Design review of a minibinder against a transposase

The starting design was a helical minibinder of 68 residues that lay against its target, a transposase or one domain of it, mainly along its third and fourth helices. All structures and binding changes described here came from a computational model judging predicted interfaces, and none was measured.

Target sequence: MRCAHWRRVPLDLAQEAREKSAATHIDRAVQCQLSAHDGCEHFGLLTDDGAYGTALWLRWYGTGEVELVVLPDCPVVAPWPDGEGCCLFADHTKQHTWKYAPEGASCAN

Starting design: SSAILKRILRLARETGPEKLSEVRLYWEKARGDEKFFQRVYDRYTSELSPSQALRVFLYAIRKKYVNQ

On the binder's third helix, Arg39 and Arg43 paired with target Asp82 and Glu84, and Glu47 with target Arg2. On the fourth, Ser51, Gln52 and Arg55 gathered around target Asp27, while Tyr59 and Arg62 met target Asp48 and Asp73. The second helix approached target His25, Asp48 and Asp49. Each trial made one or two swaps in the reference, meaning the best binder up to that point.

The first trial assessed arginine in place of Ser51, and the binder was predicted to underperform the reference. The serine had hydrogen-bonded to target Asp27. Arginine made a salt bridge there and reached target His25, but nearby binder Ser49 lost its hydrogen bonds to target Gln31, which may have outweighed the gain.

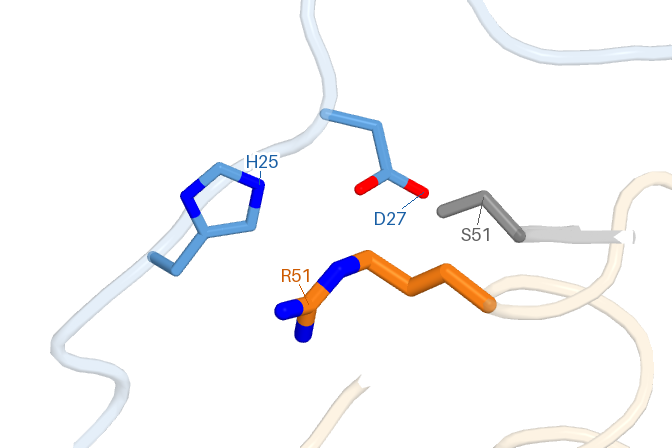
Arginine (orange) in place of Ser51 (gray), with target His25 and Asp27 in blue. Dashes in these pictures mark polar contacts in a single prediction; the description keeps to bonds found in a majority of the models.

Given tyrosine in place of Arg43, the model expected greatly diminished binding. The arginine had paired with target Glu84 and lain against target Trp98 and Tyr100, hydrogen-bonding to their backbone. The variant could not be placed reliably, so its contacts were unknown, but a neutral ring could not have supplied that salt bridge.

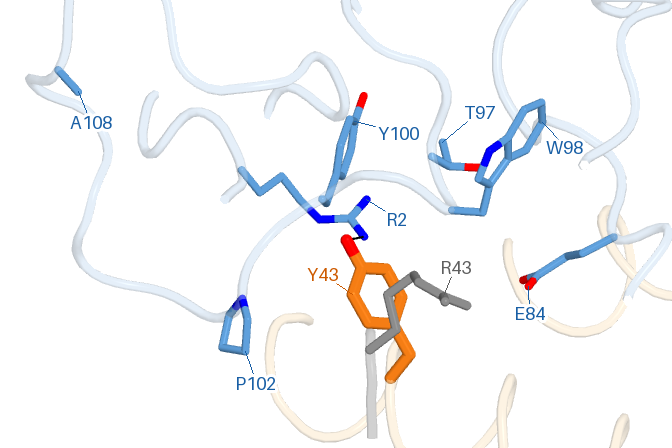
Tyrosine in place of Arg43, with target Glu84, Trp98 and Tyr100.

The predicted outcome of serine in place of Glu18, together with glutamine in place of Arg43, was a large loss of binding. Glu18, on the second helix, had rested against target His25. No dependable pose emerged. Removing the charge at position 43 was a plausible cause, although the two swaps were not separated.

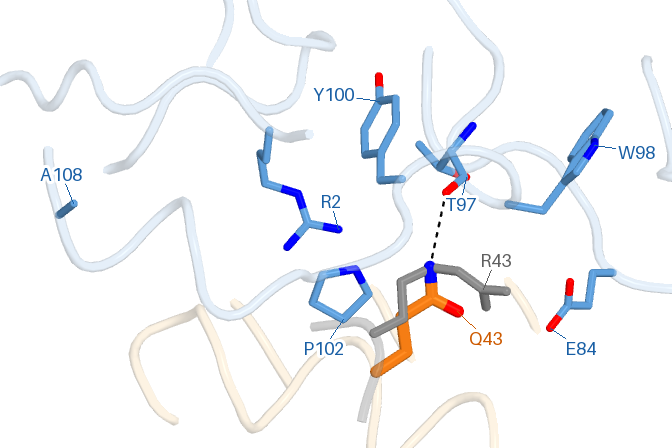
Glutamine in place of Arg43, near target Glu84, Trp98 and Tyr100.

Introducing lysine in place of Arg43 brought a decline in modelled binding. The positive charge remained, yet the pose was again uncertain. This suggested that the site also needed arginine's flat guanidinium group, which can lie against aromatic rings while donating hydrogen bonds in several directions.

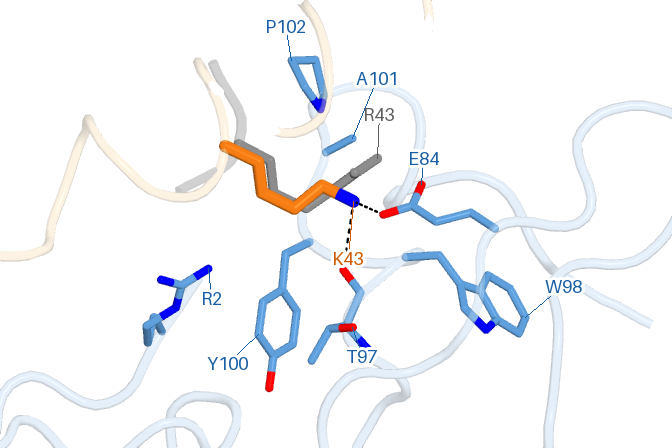
Lysine in place of Arg43, beside target Glu84, Trp98 and Tyr100.

For the variant with glutamate in place of Ser46, predicted affinity was similar to the reference. This third-helix serine had only grazed target Pro102, and glutamate found no lasting partner. Binder Ass67's contact aside, the interface changed little.

Correction of the residue name: it was binder Asn67 that left target Tyr52, at no evident cost. The swap was not kept.

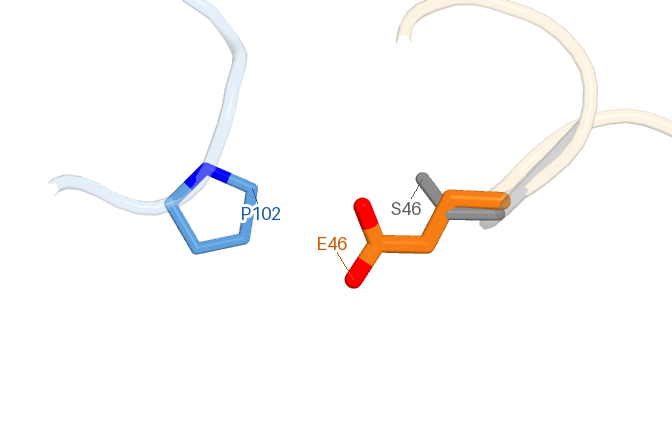
Glutamate in place of Ser46, with target Pro102.

The next trial assessed tyrosine in place of Arg39, and the binder fell short of the reference in the prediction. Arginine had formed a salt bridge with target Asp82. The variant had no trustworthy pose, but an uncharged ring probably suited this acidic loop less well.

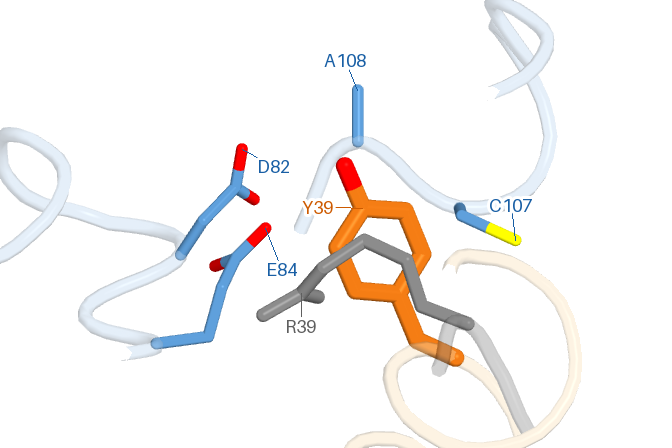
Tyrosine in place of Arg39, with target Asp82 and Glu84.

Given tyrosine in place of Arg62, the model expected weaker binding. The arginine had bridged target Asp48 and Asp73 and hydrogen-bonded to the backbone of the former. With the complex unresolved, lost charge pairing was a likely but unconfirmed explanation.

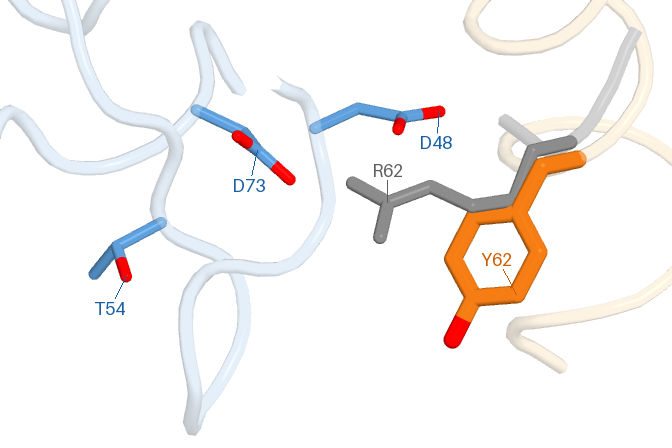
Tyrosine in place of Arg62, with target Asp48 and Asp73.

The computed outcome of asparagine in place of Tyr59 was a loss of binding. The tyrosine had nestled among target Leu45, Asp48, Ala55, Asp73 and Cys87, with a hydrogen bond to Asp73. The model could not settle on a pose, and asparagine was presumably too short to span that patch.

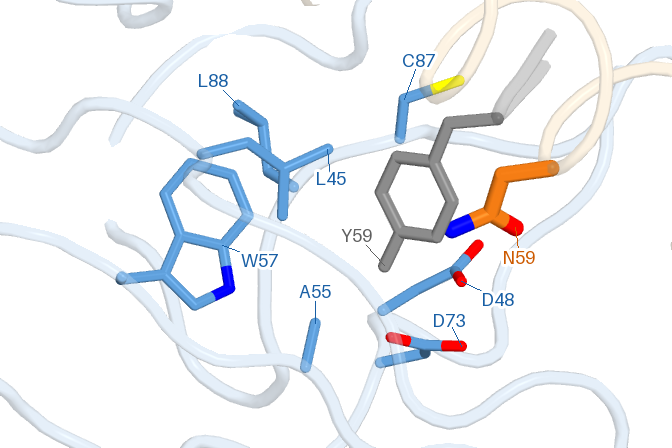
Asparagine in place of Tyr59, among target Leu45, Asp48, Asp73 and Cys87.

Introducing lysine in place of Arg62 brought an improvement in predicted binding, and this variant became the reference. Lysine kept the salt bridge and backbone hydrogen bond to target Asp48 but gave up target Asp73. Set beside the tyrosine result, this pointed to a preference for positive charge, though the contacts did not explain why lysine surpassed arginine.

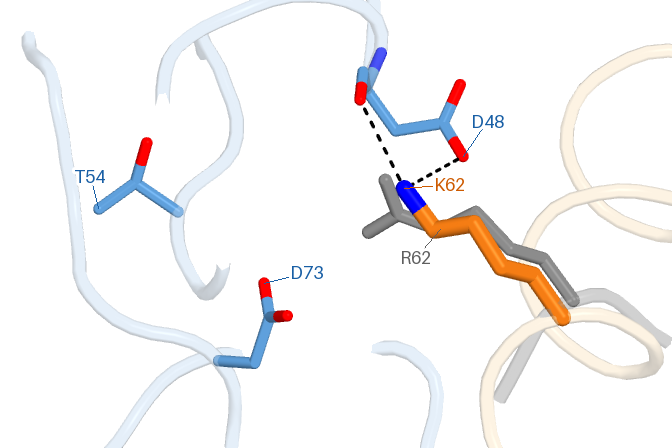
Lysine in place of Arg62, with target Asp48 and Asp73.

For the variant with arginine in place of Glu22 and leucine in place of Arg55, predicted affinity was higher, and both swaps were carried forward. Glu22 had held a negative charge close to target Asp48 and Asp49, whereas arginine paired with Asp48. Position 55 traded a salt bridge with target Asp27 for nonpolar contact with target Leu45. Binder Lys19 and Lys63 lost contact with target Asp49 and Asp73, respectively. Relief of repulsion, the new packing or both could have produced the gain.

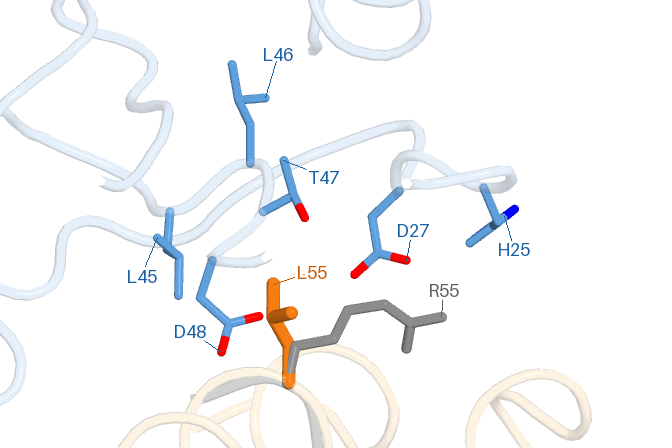
Leucine in place of Arg55, with target Asp27 and Leu45.

Given lysine in place of Arg39 and isoleucine in place of Phe57, the model expected improved binding, and the pair entered the reference. Arg39 had by then been pairing with both Asp82 and Glu84 of the target, and lysine did the same. Neither residue at position 57, on the fourth helix, touched the target consistently. The contacts left the gain unexplained, and neither swap could be credited alone.

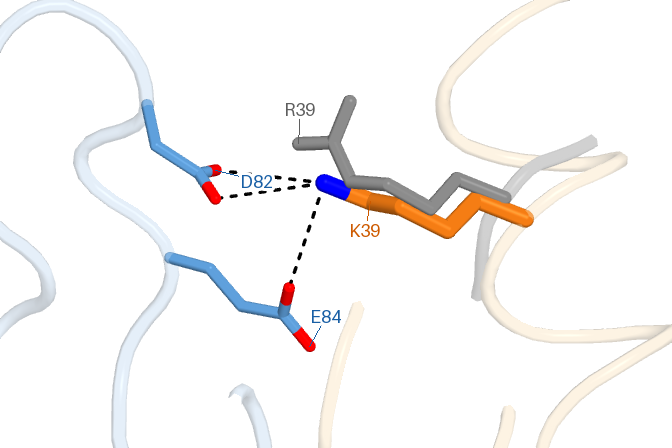
Lysine in place of Arg39, with target Asp82 and Glu84.

The predicted outcome of glutamate in place of Arg43 and isoleucine in place of Leu55 was a large loss. Glutamate found target Arg2 but abandoned target Glu84, Trp98 and Tyr100, while isoleucine still lay against target Leu45. The charge reversal was the likelier cause, in keeping with the earlier swaps at position 43.

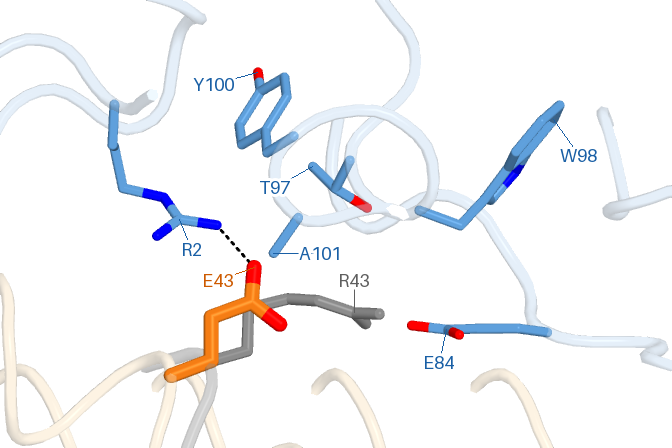
Glutamate in place of Arg43, with target Arg2, Glu84, Trp98 and Tyr100.

Introducing leucine in place of Gln52 and lysine in place of Leu55 brought a steep decline in modelled binding. Glutamine had rested on target Val30 and hydrogen-bonded to target Asp27 and the Gln31 backbone, whereas leucine merely brushed Gln31. Binder Glu47 and Leu48 also lost their hold on that residue. Lysine paired with target Asp27 and stayed against target Leu45, so the missing amide seemed the more probable cause.

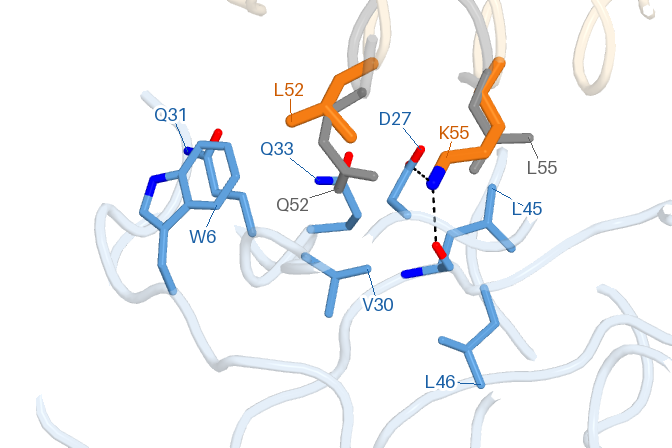
Leucine in place of Gln52 and lysine in place of Leu55, with target Asp27, Val30, Gln31 and Leu45.

For the variant with asparagine in place of Lys6 and arginine in place of Tyr59, predicted affinity was about the same, and neither swap was kept. Position 6, on the first helix, had no stable target contact either way. Arginine at 59 lost target Leu45 but formed salt bridges with target Asp48 and Asp73 and hydrogen bonds to the backbone of target Cys87 and Leu88. Binder Arg22 shifted from target Asp48 to Asp49. The new polar contacts may have offset the loss of the ring.

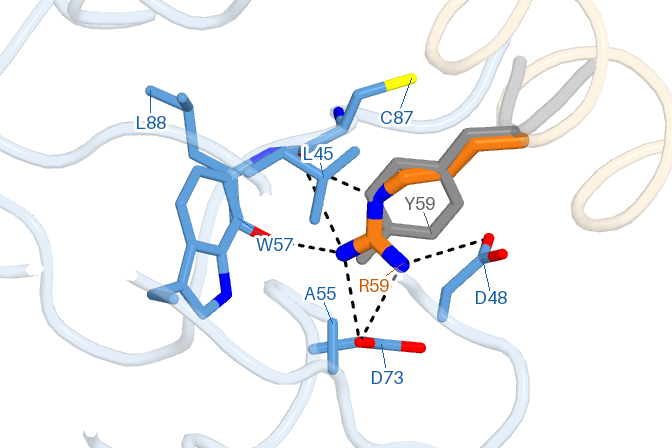
Arginine in place of Tyr59, with target Asp48, Asp73, Cys87 and Leu88.

Another trial assessed arginine in place of Glu47 with methionine in place of Gln52, and the binder was predicted to underperform the reference by a wide margin. Arginine kept backbone hydrogen bonding but set a positive charge beside target Arg2, where a salt bridge had been. Methionine still touched target Val30 but lacked glutamine's hydrogen bonds. Either change could have been costly.

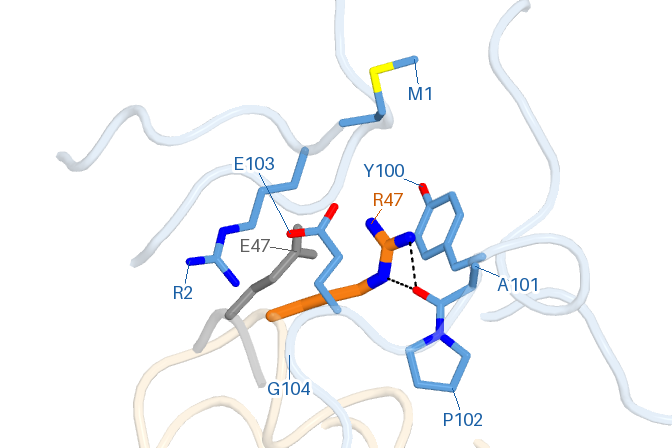
Arginine in place of Glu47, with target Arg2 and Tyr100.

Given arginine in place of Ser51, now in the updated reference, the model expected diminished binding. The serine's hydrogen bond to target Asp27 disappeared, and arginine only skimmed that residue and target His25. Binder Tyr44 also came away from target Arg2. Both trials of this swap suggested that a small side chain fitted the start of the fourth helix better.

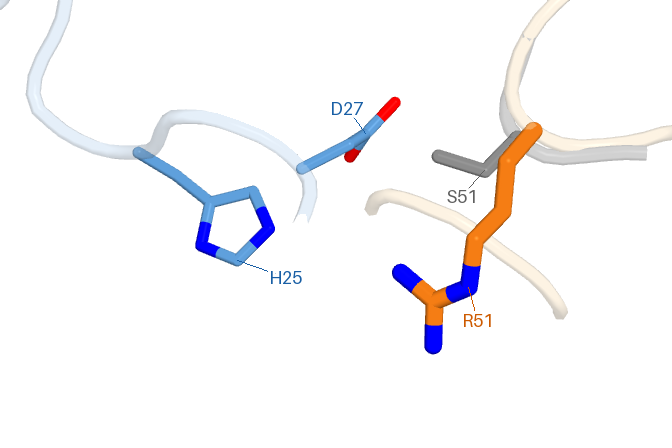
Arginine in place of Ser51, beside target His25 and Asp27.

The computed outcome of arginine in place of Leu55 and lysine in place of Tyr59 was a large loss of binding. Arginine paired with target Asp27, and lysine with target Asp48 and Asp73, but neither touched target Leu45 as both old residues had. Added salt bridges may have been poor compensation for uncovering that nonpolar side chain, though each swap's share was unknown.

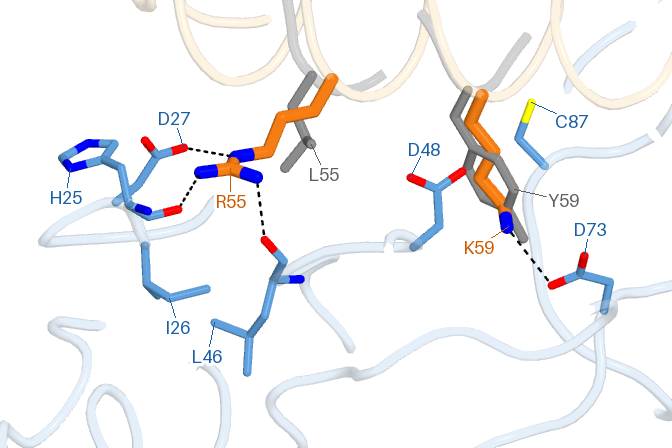
Arginine in place of Leu55 and lysine in place of Tyr59, with target Asp27, Asp48 and Asp73.

Introducing isoleucine in place of Lys63 brought no real shift in predicted binding, and the reference stood. Lysine had hydrogen-bonded to the backbone of target Cys74 and Cys86, while isoleucine leaned on target Gly85 and Cys87. These loops apparently accepted packing in exchange for polar contact.

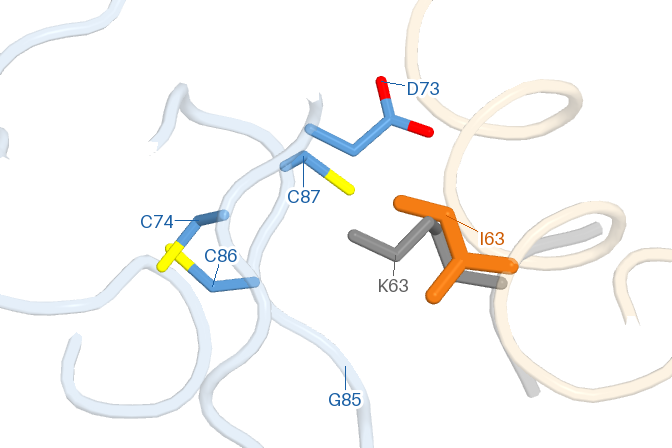
Isoleucine in place of Lys63, with target Cys74, Gly85, Cys86 and Cys87.

For the variant with asparagine in place of Gln52, predicted affinity was lower. The shorter amide hydrogen-bonded to the backbone of target Ala29 and Gln31 but no longer reached target Asp27 or Val30, and binder Glu47 lost its salt bridge to target Arg2. Glutamine's length therefore seemed to matter along with its polarity.

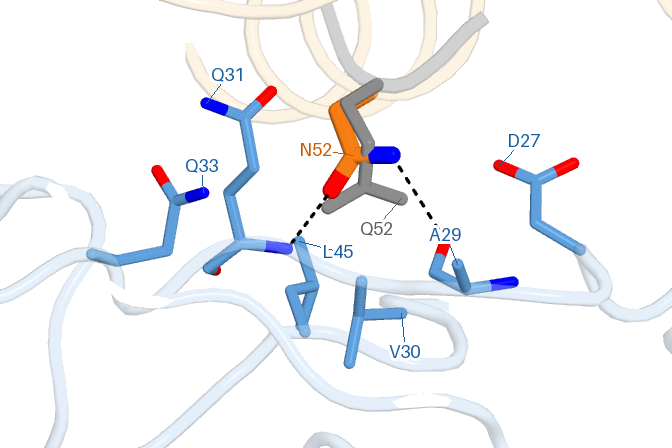
Asparagine in place of Gln52, with target Asp27, Ala29, Val30 and Gln31.

The best design overall carried arginine in place of Glu22, lysine in place of Arg39, leucine in place of Arg55, isoleucine in place of Phe57 and lysine in place of Arg62. It was predicted to bind far better than the start, and its interface was modelled with confidence.

Final design: SSAILKRILRLARETGPEKLSRVRLYWEKARGDEKFFQKVYDRYTSELSPSQALLVILYAIKKKYVNQ

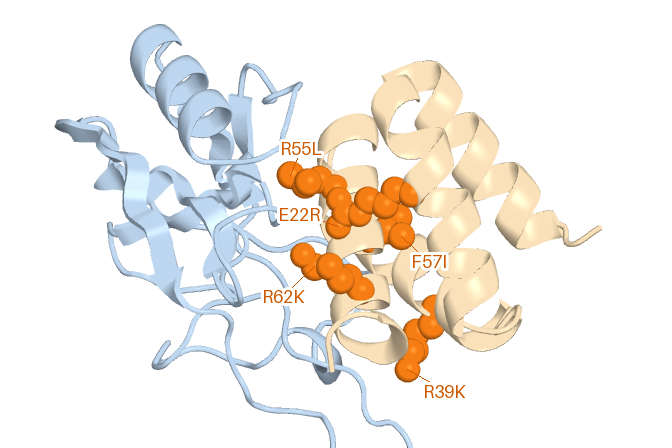
The final complex, with the target pale blue, the binder pale orange and the side chains that differ from the start as orange spheres.

The predictions favored a binder anchored by Arg43, against target Glu84, Trp98 and Tyr100, and by Gln52, reaching from target Asp27 to the Gln31 backbone. Even lysine and asparagine, their respective close relatives, fell short. They also favored positive charge facing the acidic loops, with lysine at 62 and, on the evidence of paired swaps, lysine at 39 and arginine at 22. The best arrangement kept Glu47 beside target Arg2, a small serine at 51, and Leu55 and Tyr59 over target Leu45, although arginine appeared tolerable at 59. Binder positions 46 and 63 showed some freedom. The changes to avoid, by these predictions, were replacing Arg43 or Gln52, tyrosine at 39 or 62, arginine at 51, asparagine at 59, and positive residues at 55 and 59 together.